# Design review: a minibinder against a GyrI-like domain-containing protein

The target is a GyrI-like domain-containing protein from a Chloroflexota bacterium.

Target sequence: MPEVVQLSNRRTAVMHAEASTDELPSTFERLFPAVFAALTEQGVSEMGHVTAVYHTMDANQMSLSAGIEIGDDVEPAEPLQLLELPACEAIKAEHYGPYDQLYQTHELVMGHLQEIGRTPAGGPIERYITDPEAEPDPSKWLTEIYLPLE

Starting binder sequence: SELEKFILIAVEYLRQKGMGSGDLVPVVIHLVRFLRREHDKESPETLMEKGTEKLRDKVEDFEEFKRFIKEKMQ

Backbone model:
């Protein structure tokens, strides 16, 4: 069940792309390794969760960021960009299941947004929590979804 | 980088063996999570070997898989 929560400040090293819905899997297949490699090359040792942010969505085209959470002392350099989310309220939902079902949980978040009548401060964030190797049953994979609020 | 190339080659092999796009993104996320935990502790060569082992259960012919990675990494 989606709920409004308080988020602390979050910093993510990202690469940005524009992609159609059909291009999303191949885009993430390319970007997540590239972000990891860039952080490694820049000497960053402390890395957090893999995340995605969907900034805009027009019909079949979206603007997105793929990234890895980083600590306060890390200043990513090109080709990475810093994406910073200030402390804010957000709608949070937990998705248990394979990634191809995430759209269902996004629909629950959007329904809750309409129910409470708030204004989003940005696009939804996916935060991939469960290590798929540590949990072989995809129905138990946890992905957190956040929608920041104004 | 060698680790980025490794991940992309491993994914290419799995795609050639019929793994669909919906299943490949979880593999990429898994490898990135594994390698990010270990990248300070091991040489790139050791990390690629361990990463290859992590995919043993997703591959029918593991010796072919290892050979494919070795050839493409050259």

All structures and binding outcomes here are computed predictions, not measurements.

## 1. V28→W

Binder V28, in helix 2, rests against target E29 and P33. Adding V28→W to the binder should make binding weaker, so the starting design remains the current lead. The mutant has no reliable placement on the target, possibly because an indole ring is too large for the space valine fills.

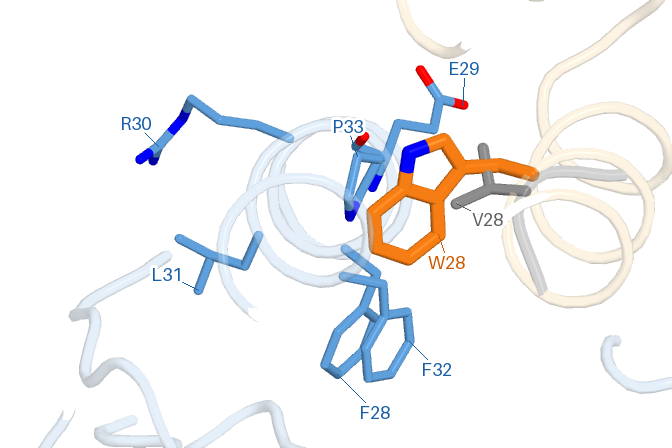
V28→W overlaid on the earlier pose near target E29, F32 and P33, with the old side chain gray, the new one orange and target residues blue. Dashes in these pictures mark polar contacts in a single prediction; only those that persist from model to model count as bonds in the text.

## 2. L3→V + E4→Y

In binder helix 1, L3 touches target F36, and E4 lies across target P33, A34 and A37. Applied to the current lead, L3→V + E4→Y is predicted to disfavor binding. The bound arrangement is uncertain. Valine may fall short of F36, or tyrosine may crowd the target helix.

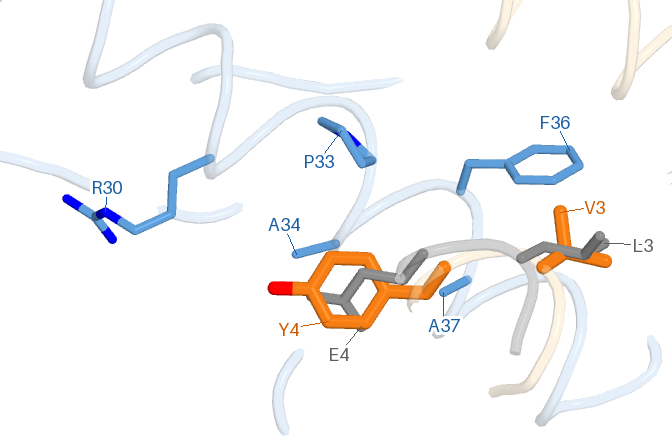
L3→V + E4→Y beside target P33, A34, F36 and A37.

## 3. L35→F + D40→K

In binder helix 2, L35 contacts target F36 and D40 contacts target S45. The pair L35→F + D40→K is predicted to outperform the current lead by a wide margin and is carried forward.

Both positions keep their partners. Binder V32 gains target P33, while binder H39 gains target F36 and loses a hydrogen bond to the target V44 backbone. Phenylalanine may provide better aromatic packing, and lysine may suit a loop bearing the acidic target E46, but neither substitution is tested alone.

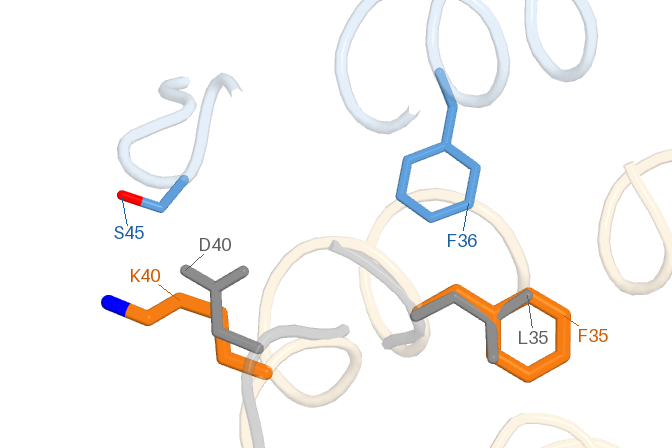
L35→F + D40→K with target F36 and S45.

## 4. L24→Y + V28→L

Binder L24 and V28, in helix 2, both meet target E29, and V28 also reaches target P33. Adding L24→Y + V28→L should make binding much weaker. No dependable pose emerges. As with V28→W, a larger residue at position 28 may hold the helices apart, although the tyrosine could also be responsible.

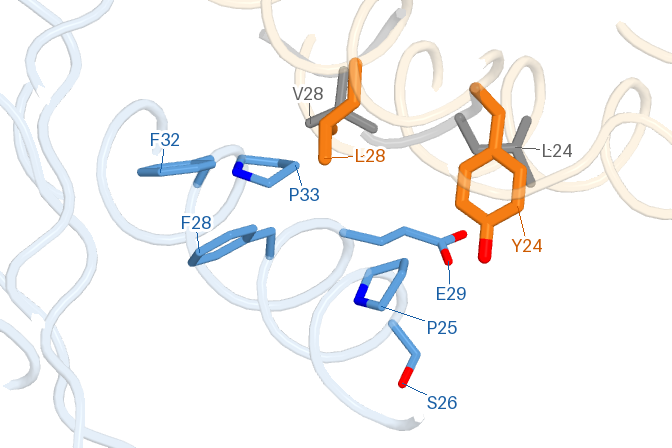
L24→Y + V28→L near target P25, F28, E29 and P33.

## 5. I7→E + I29→A

Binder I7, in helix 1, touches target P33, while I29, in helix 2, nestles among target F32, V50, Y99 and Y128. Applied to the current lead, I7→E + I29→A is expected to disfavor binding strongly. The complex cannot be modelled with confidence. Alanine probably leaves a hydrophobic pocket underfilled, and glutamate brings charge to a nonpolar contact.

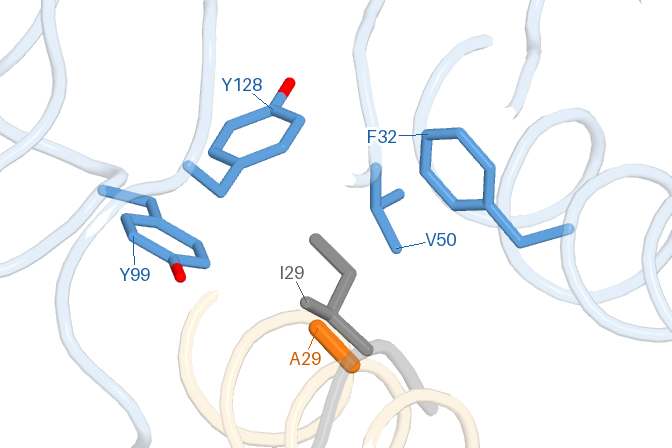
I29→A overlaid on the earlier pose among target F32, V50, Y99 and Y128.

## 6. R37→F + K40→Y

In binder helix 2, R37 forms salt bridges with target D131 and E133, and K40 touches target S45. The pair R37→F + K40→Y is predicted to fall far behind the current lead.

Y40 still touches S45, but F37 finds no stable partner, and binder R33 loses a hydrogen bond to the target Y128 backbone. Removing positive charge opposite an acidic surface is the likely cost.

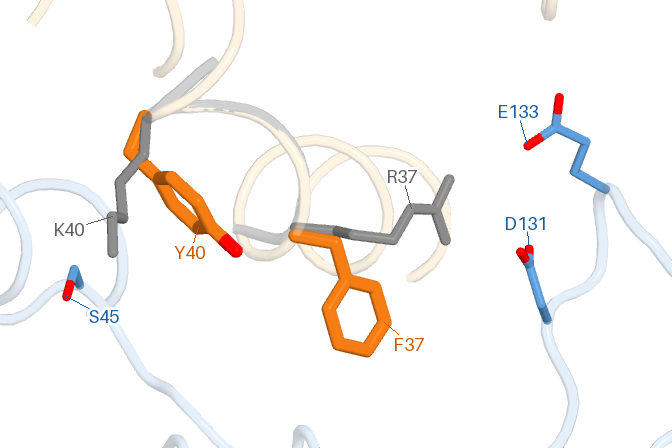
R37→F + K40→Y with target S45, D131 and E133.

## 7. V25→K + H30→N

In binder helix 2, V25 contacts target P25 and F28, and H30 contacts target P132 and E133. Adding V25→K + H30→N should leave binding about the same, so the current lead stays.

K25 keeps F28, hydrogen-bonds to target Y54 and Y128, and forms a salt bridge with target E126. N30 meets target P132 and W141. Binder R33 gains target V50 but loses its bond to the Y128 backbone, and binder K54 no longer leans on E133. The new polar contacts may only repay these losses and the cost of desolvating lysine.

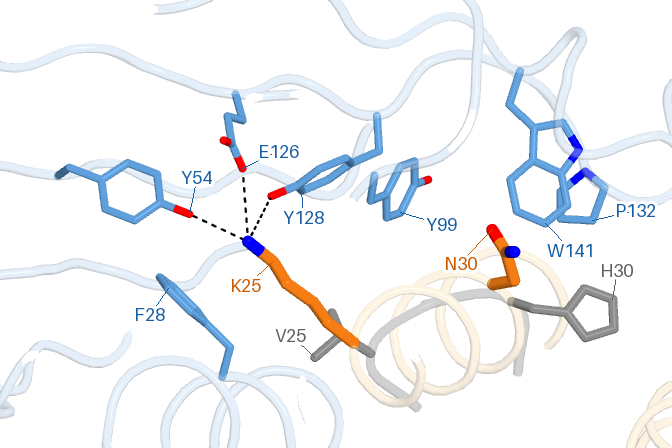
V25→K + H30→N among target F28, Y54, E126, Y128, P132 and W141.

## 8. E4→P + V11→A

In binder helix 1, E4 covers target P33, A34 and A37, whereas V11 only grazes target E29. Applied to the current lead, E4→P + V11→A is predicted to disfavor binding sharply. Its placement is unresolved. Proline lacks a backbone amide hydrogen and may distort the helix, while alanine may loosen the binder's own packing.

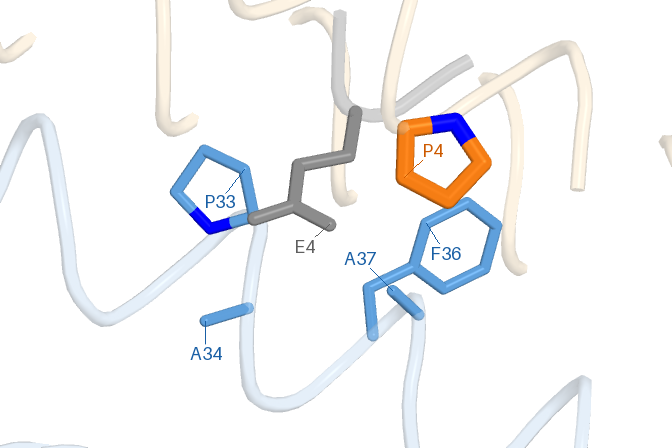
E4→P beside target P33, A34, F36 and A37.

## 9. S1→I + V32→I

Binder S1, at the N-terminus, brushes target A37 and E41. Binder V32, in helix 2, sits against target F32, P33 and F36. The pair S1→I + V32→I is predicted to underperform the current lead.

I1 contacts E41 and bonds to it through its own backbone, and I32 keeps valine's partners. Binder K40 gains a hydrogen bond to target S45, while binder H39 loses F36. These contacts do not clearly explain the decline.

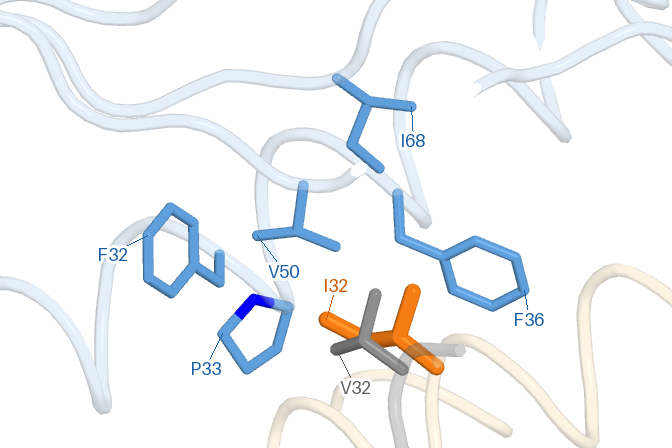
V32→I among target F32, P33, F36, V50 and I68.

## 10. I29→S + V32→M

Binder I29 occupies the pocket of target F32, V50, Y99 and Y128. One turn along, binder V32 meets target F32, P33 and F36. Adding I29→S + V32→M should make binding far weaker. No trustworthy complex results. As with I29→A, a small side chain probably leaves the pocket unfilled, although methionine may also crowd its neighbors.

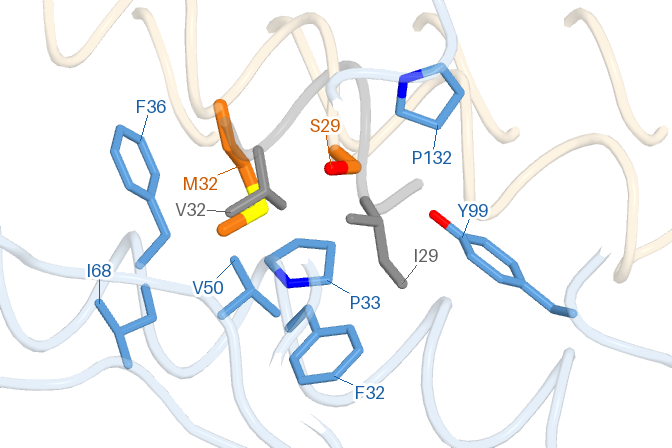
I29→S + V32→M near target F32, P33, F36, V50 and Y99.

## 11. F34→K + R36→H

In binder helix 2, F34 makes glancing contact with target E133. Binder R36 lies along target F36 and M47 and hydrogen-bonds to the target G48 backbone. Applied to the current lead, F34→K + R36→H is expected to disfavor binding heavily.

K34 gains a salt bridge with E133, and H36 keeps its packing partners but loses the G48 bond. Binder V25 and H39 lose target F28 and F36, respectively. Histidine may be too short to reach the backbone that arginine engages.

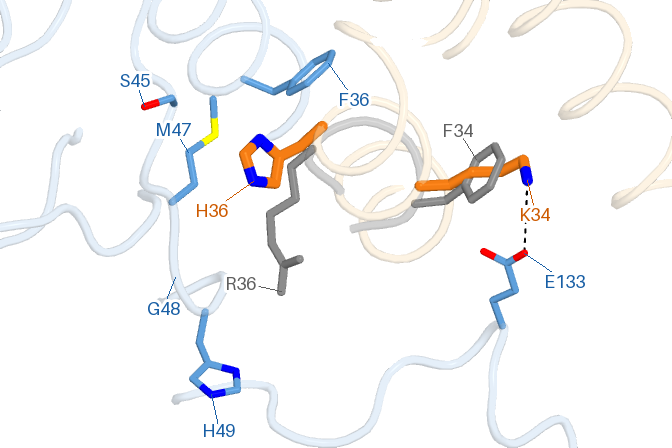
F34→K + R36→H with target F36, M47, G48 and E133.

## 12. E4→D + V25→S

Binder E4 spans target P33, A34 and A37, and binder V25 touches target P25 and F28. The pair E4→D + V25→S is predicted to trail the current lead by a long way. The pose is too uncertain to assign contacts. Both replacements offer less nonpolar surface, which may reduce packing along both helices.

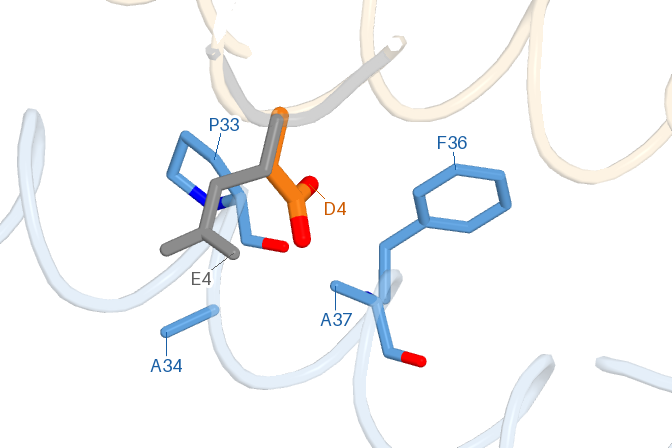
E4→D overlaid on the earlier pose beside target P33, A34, F36 and A37.

## 13. R33→L

Binder R33, in helix 2, hydrogen-bonds to the backbone of target Y128 and I129 and touches target D131. Adding R33→L should make binding much tighter, and this mutant becomes the current lead.

L33 settles against target V50 and P132. Binder H30 trades its packing against target E133 for W141 and bonds to target Y99, and binder H39 bonds to the target S45 backbone. Binder L24 and V32 lose target E29 and F36, respectively. The gain belongs to this substitution alone, plausibly because leucine fits a partly hydrophobic site without the cost of burying a charge.

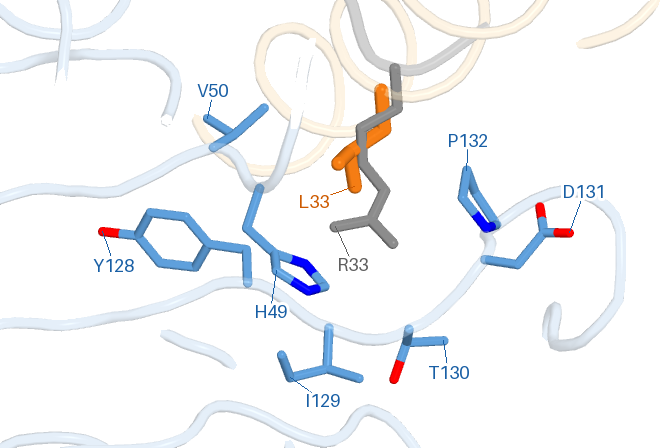
R33→L among target V50, Y128, I129, D131 and P132.

## 14. L3→F

Binder L3 reaches target F36 from helix 1. Applied to the current lead, L3→F is predicted to disfavor binding. F3 retains that contact, and the binder S1 backbone gains a hydrogen bond to target E41, so the contacts leave the result unexplained. Together with the mutant containing L3→V, it suggests that leucine's shape suits this position.

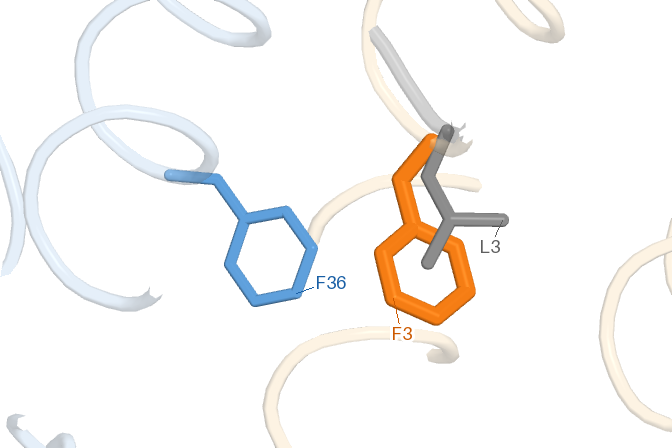
L3→F beside target F36.

## 15. P26→A + R36→K

In binder helix 2, P26 touches target Y99 and W141, while R36 contacts target F36 and M47 and bonds to the G48 backbone. The pair P26→A + R36→K is predicted to outperform the current lead substantially and replaces it.

Both positions keep those interactions, and K36 adds target V50. Binder H30 gains packing against target Y99, T130 and E135. Binder H30 and L33 lose target P132, and binder V25 loses target F28. Alanine may regularize the helix, and the slimmer lysine may fit better while still reaching G48, but their contributions cannot be separated.

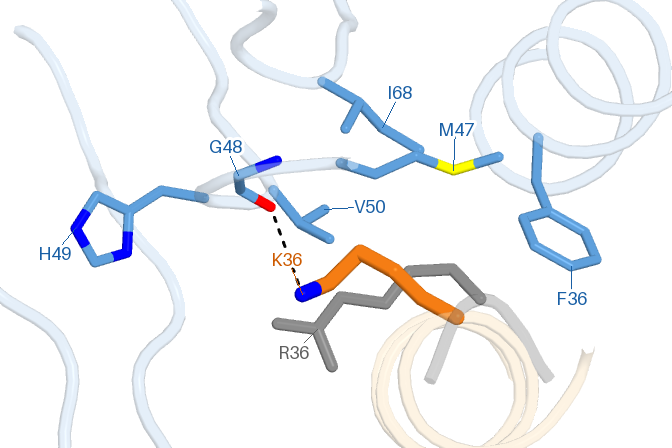
R36→K with target F36, M47, G48 and V50.

## 16. H30→K

Binder H30 now hydrogen-bonds to target Y99 and sits among Y99, T130, E135 and W141. Adding H30→K should make binding much weaker.

K30 touches only target P132. Binder L33, F34 and K36 lose target Y128, P132 and V50, respectively, although binder L24, V25 and K54 regain earlier contacts. A flexible lysine probably cannot reproduce the ring's combination of compact packing and a directed hydrogen bond.

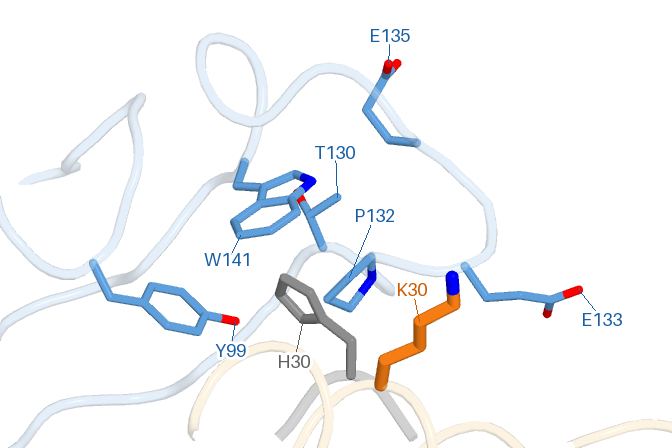
H30→K among target Y99, T130, P132, E135 and W141.

## 17. L33→R + H39→Y

In binder helix 2, L33 contacts target V50 and Y128, while H39 touches target F36, T40 and S45 and bonds to the S45 backbone. The pair L33→R + H39→Y is predicted to underperform the current lead and is not kept.

R33 bonds to the backbone of target I129 and T130 and touches D131. Y39 meets target F36, T40 and M47 and bonds to the V44 backbone. Binder I29 gains target V50 and binder K54 pairs with target E133, but binder H30 exchanges its packing against target Y99, T130 and E135 for P132. Restoring arginine is the likely liability, given mutant 13, while tyrosine's own effect is unknown.

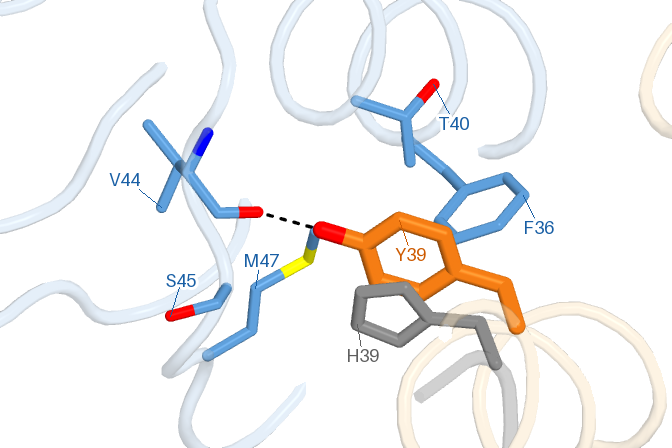
H39→Y with target F36, T40, V44, S45 and M47.

## The resulting design and what the target favors

The best design is mutant 15, which carries P26→A + R33→L + L35→F + R36→K + D40→K. It is predicted to bind far better than the start, with a confidently modelled interface.

Final binder sequence: SELEKFILIAVEYLRQKGMGSGDLVAVVIHLVLFFKREHKKESPETLMEKGTEKLRDKVEDFEEFKRFIKEKMQ

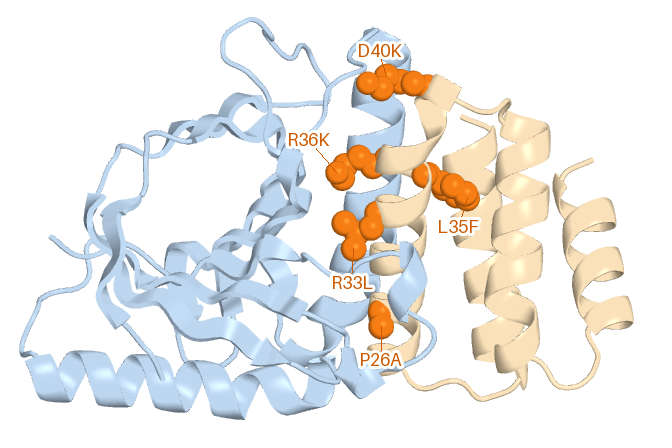
The final complex, with the target pale blue, the binder pale orange and side chains that differ from the start as orange spheres.

The predictions favor a binder whose helix 2 presents a closely fitted hydrophobic face. Binder I29 and L33 cover the patch formed by target F32, V50, Y99 and Y128, compact valines at 28 and 32 flank target P33, and binder F35 meets target F36. From helix 1, L3, E4 and I7 support the same target helix.

Around that face, the predictions favor histidine at binder position 30 to bond with target Y99, a small A26 against target W141, and a long hydrogen-bond donor at 36 to reach the target G48 backbone. Positive charge suits the edge, where binder R37 pairs with target D131 and E133, and binder K40 with target E46.

Single substitutions argue against phenylalanine at binder position 3, tryptophan at 28, lysine at 30 and arginine at 33. Paired substitutions suggest, less directly, avoiding a small residue at 29, added bulk at 32, histidine at 36, replacement of E4, and loss of positive charge at 37 and 40.